Interviewer: What surface does this nanobody cover?

Designer: A mostly helical face of a Clp R domain-containing protein from Burkholderia, mixing hydrophobic and polar side chains, plus a nearby loop. Every structure and effect described here is a model's prediction, plausible but untested by experiment.

Interviewer: The target sequence is: MMRVDLAPLIDRLNAYTRRAQGNGIELCIAYGHYEITVEHLLVNLLDDDQADIPMLLRRRNVDAALVRHAIGRSIETRRAGNGGRSAFSPLLFDLLQDAWLIASVNLKESSIRSGAILLALVARWNYYSLGKYAPTLGKLDRKLMGCEFRQICDVSIEARVHAWVAG

The starting binder, numbered sequentially like the target, is: QVQLQESGGGLVQAGGSLRLSCAASGFPISKYLMGWYRQAPGKEREFVAAIFQNGKILYADSVKGRFTISRDNAKNTVYLQMNSLKPEDTAVYYCAAPNTNSVNTRWYWGQGTQVTVSS

Predicted complex (target, then binder):
């Protein structure tokens, strides 16, 4: 997969997702991890029950608290103790790029909502899912969630983000 | 010339409390992430708590609700209040300041202070 420049891609994150990515970087640094991973981002995307991902999971009877716990356990057991630089994971980069395609093309959004990140994760399940949360998320149907996205997430805190800025 | 000095460790019974201090010199703690880490015998060093430049706080799940990190910028000191201590909290506790500059992440470590929790 051809990769675009990282900075413009990060600039496409909506306010909620950008905050979650920043929190993931801080989490990675605090733990002394070598890479900022999908798990670092995803655990922070589950912090607000009024955001896209918890709404999508709840619609499918998936307990977001159990998913968050499993991801948190995966993060805590990663190899740590290195004071060196933390690198942006290639899988995380690919996930954000996939999410941008879903957001822009399928959802016709001007920014990456966290729901698009979940859709991208599920669409390429075997490529991204490596943790204990994988079996629970593997039951999700990307096409069904995509079709119902607006119905489920219209009231999400992410739906109120002002997407248009002058020009 | 950067130095971190931990104090306040000791022996305490389960359910008890201790307050650790980390006095920093050579840099202002307000401009850096400051953290507490611990290492039990035969285990790798693990994250306990951190306080970020902007005041945001992060805890390991195993200590959340029991431990409180704080700082006093005027005294250039970071604290760890440890309540409801358990035998599994027994470890050498280290204060650390990772350089948060994205170009160079160099860690500064204290000497450590022993905390022993008896049942």
């Amino acid at each position: 997969m051809m990769r675009v420049d990282l900075a413009p891609l990060i600039d496409r994150l909506n306010a909620y997702t950008r905050r979650a990515q920043g929190n993931g970087i801080e989490l990675c640094i605090a733990y002394g991890h070598y890479e900022i991973t999908v798990e670092h981002l995803l655990v922070n995307l589950l912090d607000d029950d009024q955001a896209d991902i918890p709404m999508l999971l709840r619609r499918r009877n998936v307990d977001a608290a159990l998913v968050r716990h499993a991801i948190g356990r995966s993060i805590e057991t990663r190899r740590a103790g290195n004071g060196g630089r933390s690198a942006f994971s290639p899988l995380l980069f690919d996930l954000l790029q996939d999410a941008w395609l879903i957001a822009s093309v399928n959802l016709k959004e001007s920014s990456i909502r966290s729901g698009a990140i979940l859709l991208a994760l599920v669409a390429r399940w075997n490529y991204y899912s490596l943790g204990k949360y994988a079996p629970t998320l593997g039951k999700l149907d990307r096409k069904l969630m995509g079709c119902e996205f607006r119905q489920i997430c219209d009231v999400s805190i992410e739906a109120r983000v002002h997407a248009w800025v002058a020009g | 010339q950067v130095q971190l000095q931990e104090s306040g460790g000791g022996l305490v019974q389960a359910g008890g409390s201790l307050r650790l201090s980390c006095a920093a010199s050579g840099f202002p703690i307000s401009k850096y992430l400051m953290g507490w880490y611990r290492q039990a015998p035969g285990k790798e060093r693990e994250f306990v708590a951190a306080i970020f430049q902007n005041g945001k706080i992060l805890y390991a799940d195993s200590v959340k609700g029991r431990f409180t990190i704080s700082r006093d910028n005027a005294k250039n000191t970071v604290y760890l209040q440890m309540n409801s201590l358990k035998p599994e909290d027994t470890a050498v506790y280290y204060c650390a300041a990772p350089n948060t500059n994205s170009v160079n992440t160099r860690w500064y470590w204290g000497q450590g202070t022993q905390v022993t929790v008896s049942s």

The opening round is Phe52Ile + Thr105Ser, in the binder's CDR2 and CDR3. What happens?

Designer: The starting binder cannot be placed reliably on the target, so neither residue has known contacts. Predicted affinity falls, and the mutant's placement is also uncertain, leaving the loss unexplained. The start remains the incumbent, our best design so far.

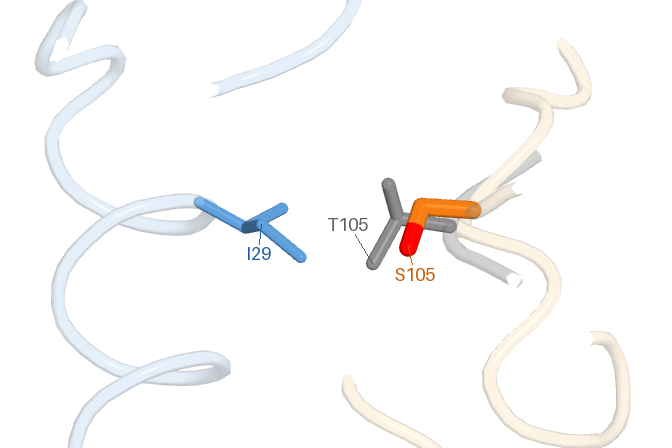
Thr105Ser near target Ile29, with the old binder laid onto the new pose, the old side chain gray, the new orange and target residues blue. These views use one predicted model apiece and draw its polar contacts as dashes; a bond that most other predictions lack is treated as absent in the text.

Interviewer: What about Gln53Thr + Val103Leu, in the same two loops?

Designer: Again there are no reliable earlier contacts. Predicted affinity rises sharply, making this the incumbent. The binder now has a defined pose, with Thr53 resting against target Glu26 and hydrogen bonding to it, including through backbone. Leu103 only grazes target Arg85. Thr53 looks like an anchor, but the mutations arrive together, so neither can claim the credit.

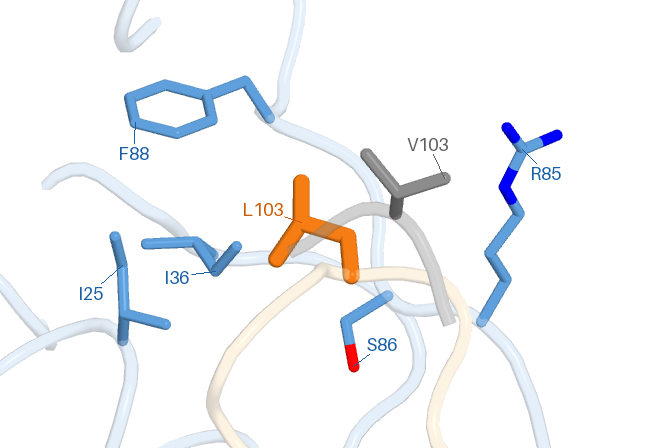
Val103Leu near target Arg85, Ser86 and Phe88, with the old binder laid onto the new pose.

Interviewer: How does Leu33Asn in CDR1 fare?

Designer: Leu33 lies against target Glu26 and Ala30. The mutation brings a large predicted loss, and the pose becomes uncertain. A polar amide probably cannot replace leucine's hydrophobic packing on this helix.

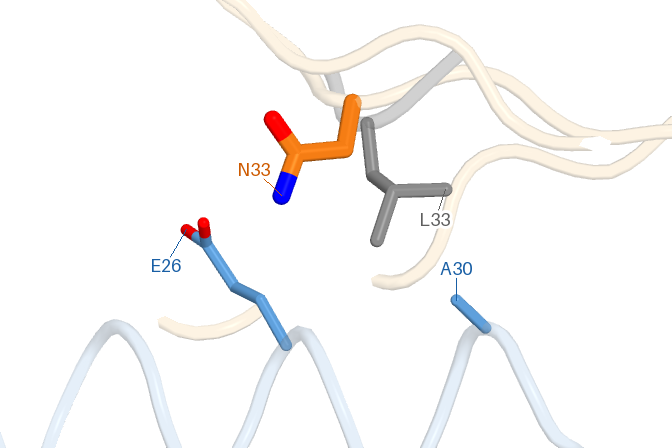
Leu33Asn beside target Glu26 and Ala30.

Interviewer: And Thr105Ile + Trp107Thr in CDR3?

Designer: Thr105 brushes target Gly83 and Gly84, while Trp107 covers target Ile29. By the model, this variant is much less likely to bind. Ile105 and binder Leu33 now meet Ile29, and Thr107 just reaches Gly83. Those contacts may be a poor substitute for tryptophan's broad ring, though neither mutation is tested alone.

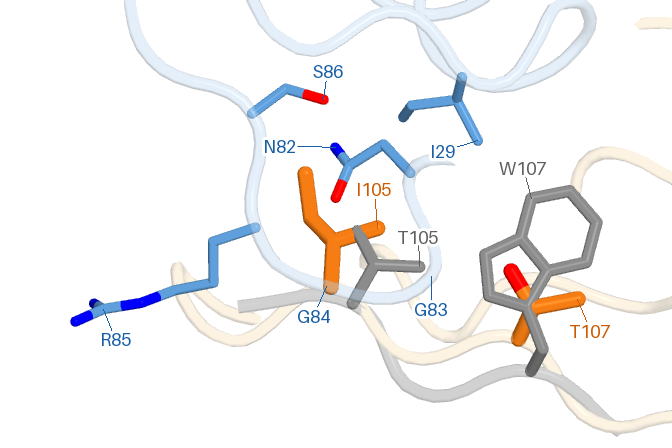
Thr105Ile + Trp107Thr with target Ile29, Gly83 and Gly84.

Interviewer: What does Phe52Arg do in CDR2?

Designer: Phe52 sits on target Asn23, Glu26 and Leu27. Arginine is predicted to be strongly deleterious. It still meets Leu27, forms a salt bridge with Glu26 and hydrogen bonds to the Asn23 backbone, and further contacts appear elsewhere. However, binder Asn54 and Lys56 lose their hydrogen bonds to target Asn23 and Asn44, respectively. Losing the ring and disturbing these neighbours seems to outweigh the new charge pairing.

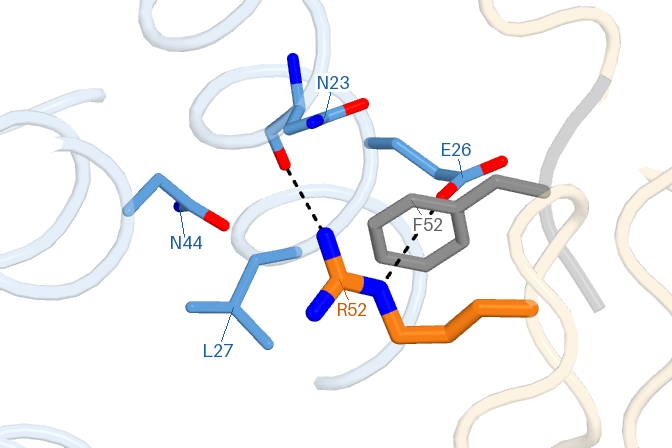
Phe52Arg among target Asn23, Glu26, Leu27 and Asn44.

Interviewer: And Asn54Ser, in the same loop?

Designer: Asn54 hydrogen bonds to target Asn23. This round gives a predicted gain, so Ser54 joins the incumbent. Serine makes the same bond. Perhaps its shorter side chain fits more easily, but the contacts alone don't explain the difference.

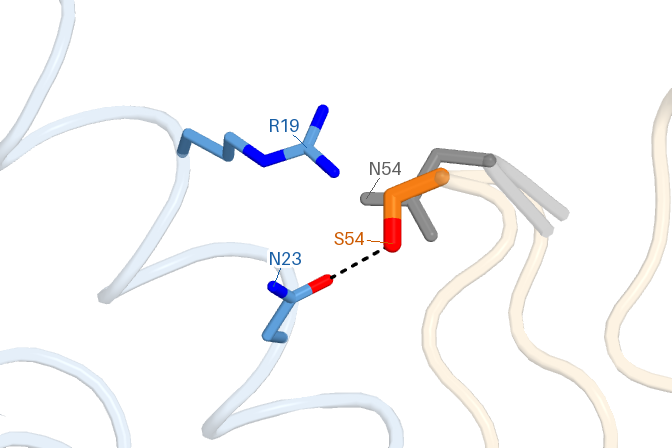
Asn54Ser near target Arg19 and Asn23.

Interviewer: What comes of Phe52Tyr + Thr100Asn?

Designer: Phe52 contacts target Asn23, Glu26 and Leu27, and Thr100 in CDR3 skims target Ile29. Predicted affinity falls steeply. Tyr52 trades packing against Leu27 for a hydrogen bond to its backbone, and binder Ser54 loses its bond to Asn23. Asn100 still skims Ile29. The added hydroxyl may shift CDR2, although the paired mutations prevent firm blame.

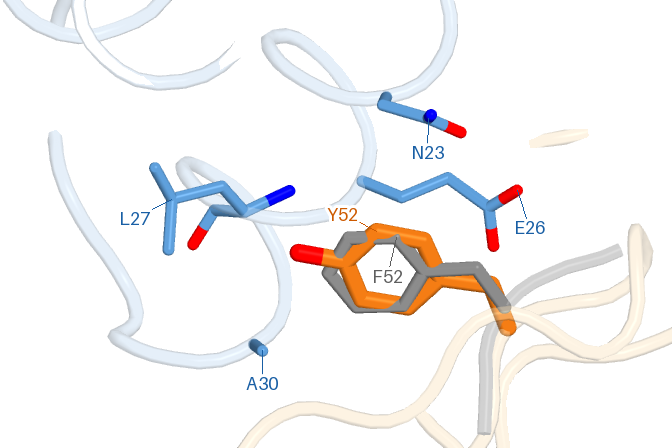
Phe52Tyr with target Asn23, Glu26, Leu27 and Ala30.

Interviewer: How about Leu58Val in CDR2?

Designer: Leu58 leans on target Leu27 and Tyr31. Valine is predicted to be beneficial and is carried forward. It keeps only the Leu27 contact, while binder framework residue Asp61 gains a backbone hydrogen bond with target Glu76. The smaller side chain may let the framework settle closer.

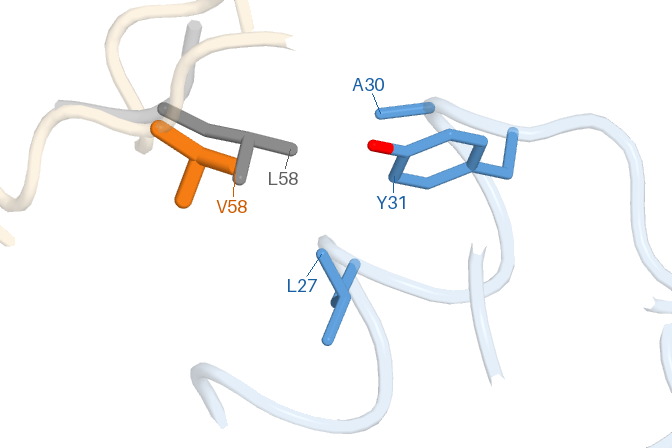
Leu58Val beside target Leu27, Ala30 and Tyr31.

Interviewer: What happens with Ser102Glu in CDR3?

Designer: Ser102 has a backbone hydrogen bond with target Arg85. The mutation is predicted to be neutral, so the incumbent stays. Glu102 keeps that bond without forming a salt bridge to Arg85. One appears between binder Asp61 and target Arg73, with no evident benefit.

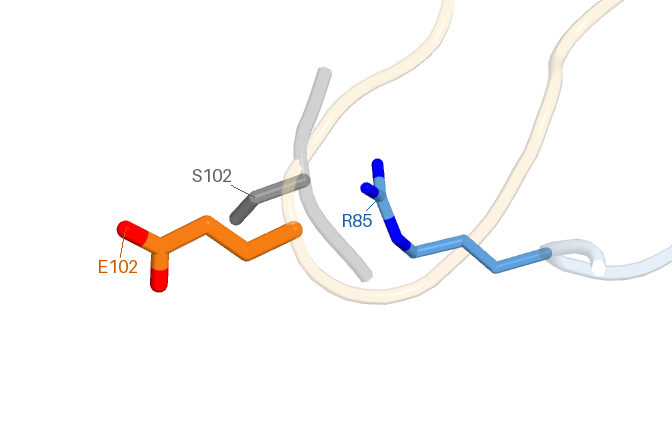
Ser102Glu near target Arg85.

Interviewer: And Ser102Asn?

Designer: Starting from the same serine and its bond to target Arg85, predicted affinity hardly moves, and serine stays. Asn102 has no consistent target contact, suggesting that the bond contributes little.

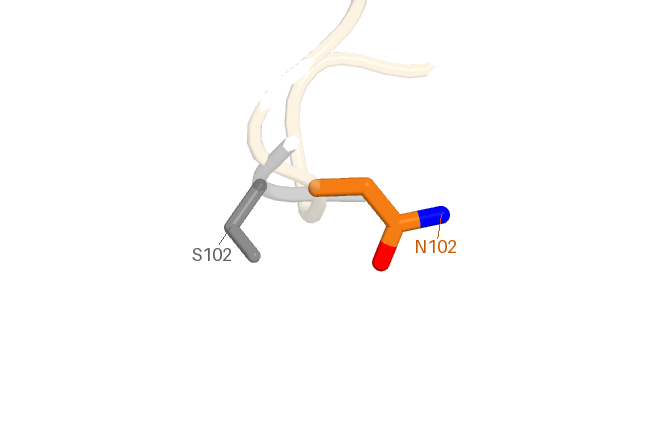
Ser102Asn, with no target residue close enough to draw.

Interviewer: What about Ser102Asp?

Designer: This again replaces the serine bonded to target Arg85, with no clear predicted gain or loss, and is not kept. Asp102 preserves the backbone bond, which plausibly needs no particular charge on the side chain.

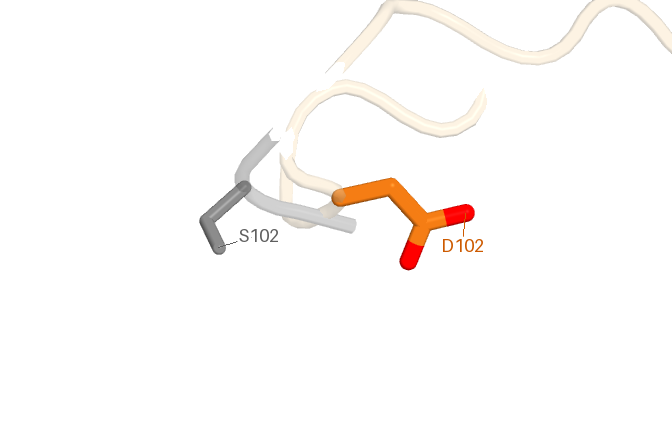
Ser102Asp, with no target residue within drawing distance.

Interviewer: How does Phe52Tyr + Val58Ile turn out?

Designer: Both old residues touch target Leu27, and Phe52 also covers Asn23 and Glu26. The predicted loss is large. Tyr52 retains that packing and hydrogen bonds to the Asn23 and Leu27 backbones, but Ile58 makes only glancing contact with target Leu27, Ala30 and Tyr31. Binder Thr53 loses its packing against Glu26, and Ser54 its bond to Asn23. Both tyrosine variants lose that bond, hinting that the hydroxyl is accommodated at its neighbours' expense.

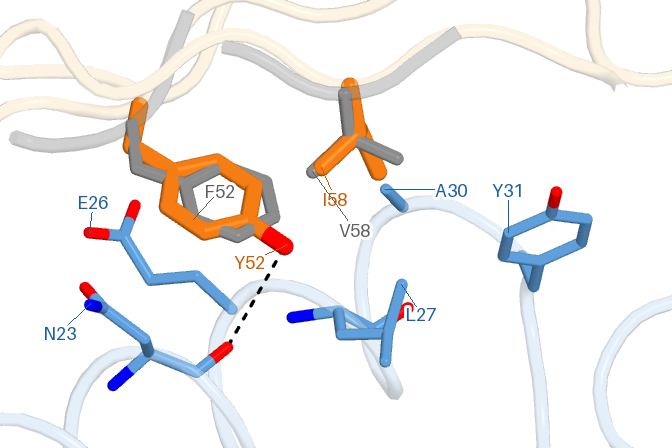
Phe52Tyr + Val58Ile along target Asn23, Glu26, Leu27, Ala30 and Tyr31.

Interviewer: And Leu33Ile + Ser102Thr?

Designer: In the incumbent, Leu33 contacts target Glu26, Ile29 and Ala30, and Ser102 bonds to target Arg85. By the model, the variant is about as likely to bind, so the incumbent holds. Ile33 keeps Glu26 and Ile29, while Thr102 makes no lasting contact. Binder Trp107 moves from Ile29 to target Gly83, and binder Asn101 meets Arg85. Isoleucine probably preserves the hydrophobic character that asparagine lacks.

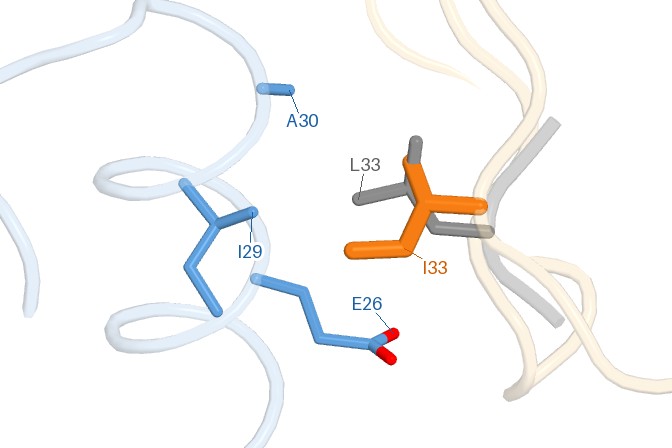
Leu33Ile beside target Glu26, Ile29 and Ala30.

Interviewer: What does Phe52Ser do?

Designer: It removes the ring lying across target Asn23, Glu26 and Leu27. Predicted affinity falls sharply, and no dependable pose remains. Serine is probably too small and polar to cover that patch.

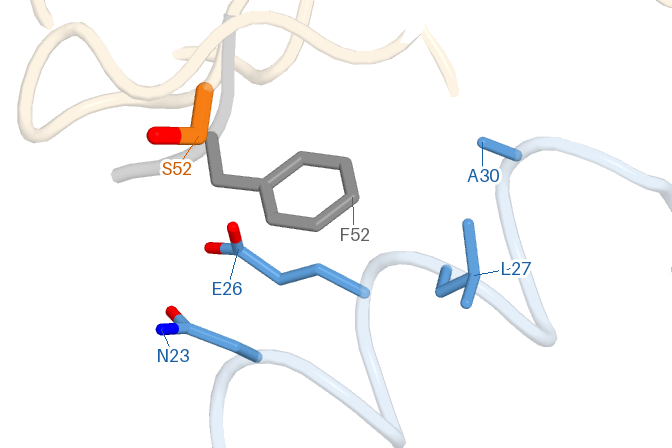
Phe52Ser with target Asn23, Glu26, Leu27 and Ala30.

Interviewer: And Lys56Phe in CDR2?

Designer: Lys56 rests on target Asn23, hydrogen bonds to Asn44 and forms a salt bridge with Asp47. The mutation is predicted to be highly deleterious. Phe56 lies against Asn23 and Asp47 but can make neither polar interaction, which likely explains the loss.

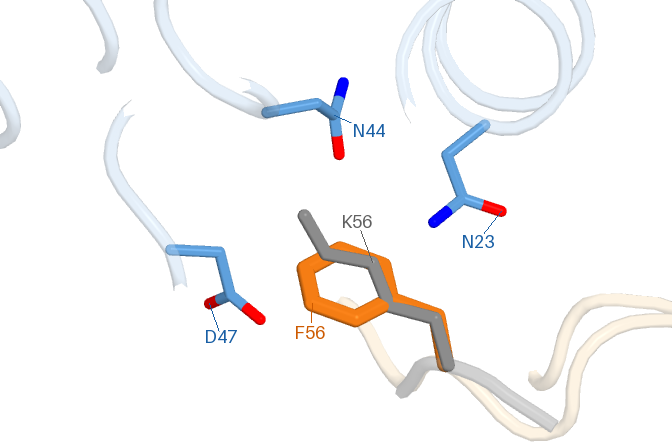
Lys56Phe among target Asn23, Asn44 and Asp47.

Interviewer: Which design comes out best overall?

Designer: The one carrying Gln53Thr + Asn54Ser + Leu58Val + Val103Leu. It has a confidently modelled interface and a large predicted gain over the start.

Its sequence is: QVQLQESGGGLVQAGGSLRLSCAASGFPISKYLMGWYRQAPGKEREFVAAIFTSGKIVYADSVKGRFTISRDNAKNTVYLQMNSLKPEDTAVYYCAAPNTNSLNTRWYWGQGTQVTVSS

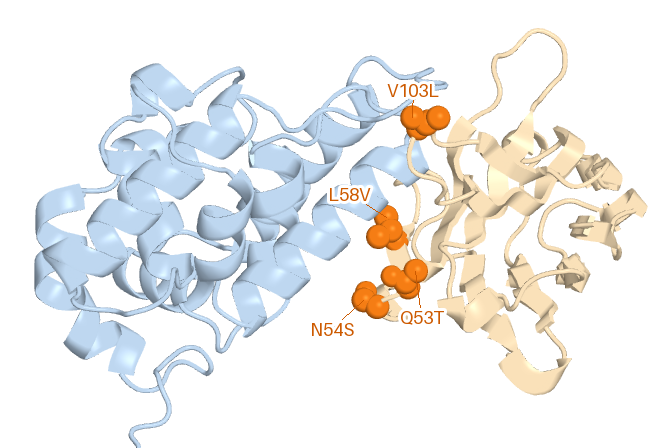
The final complex, with the target pale blue, the binder pale orange and side chains that differ from the start as orange spheres.

Interviewer: So what does this target want from a binder?

Designer: The predictions favor a closely fitted CDR2. That means Phe52 across target Asn23, Glu26 and Leu27, small hydroxyl side chains at 53 and 54 bonding to Glu26 and Asn23, positive Lys56 reaching target Asn44 and Asp47, and compact Val58 on Leu27.

Alongside it, they favor an aliphatic residue at binder position 33, with Pro98 and Trp107 against target Ile29. Binder framework residues Tyr37 and Phe47 also contact target Ala30, though neither is varied. Binder position 102 tolerates several polar side chains.

The changes to avoid are asparagine at 33, phenylalanine at 56, Thr105Ile + Trp107Thr, and arginine, serine or probably tyrosine at 52. In these predictions, extra hydrogen bonds and salt bridges do not pay when the existing CDR2 contacts are disrupted to make them.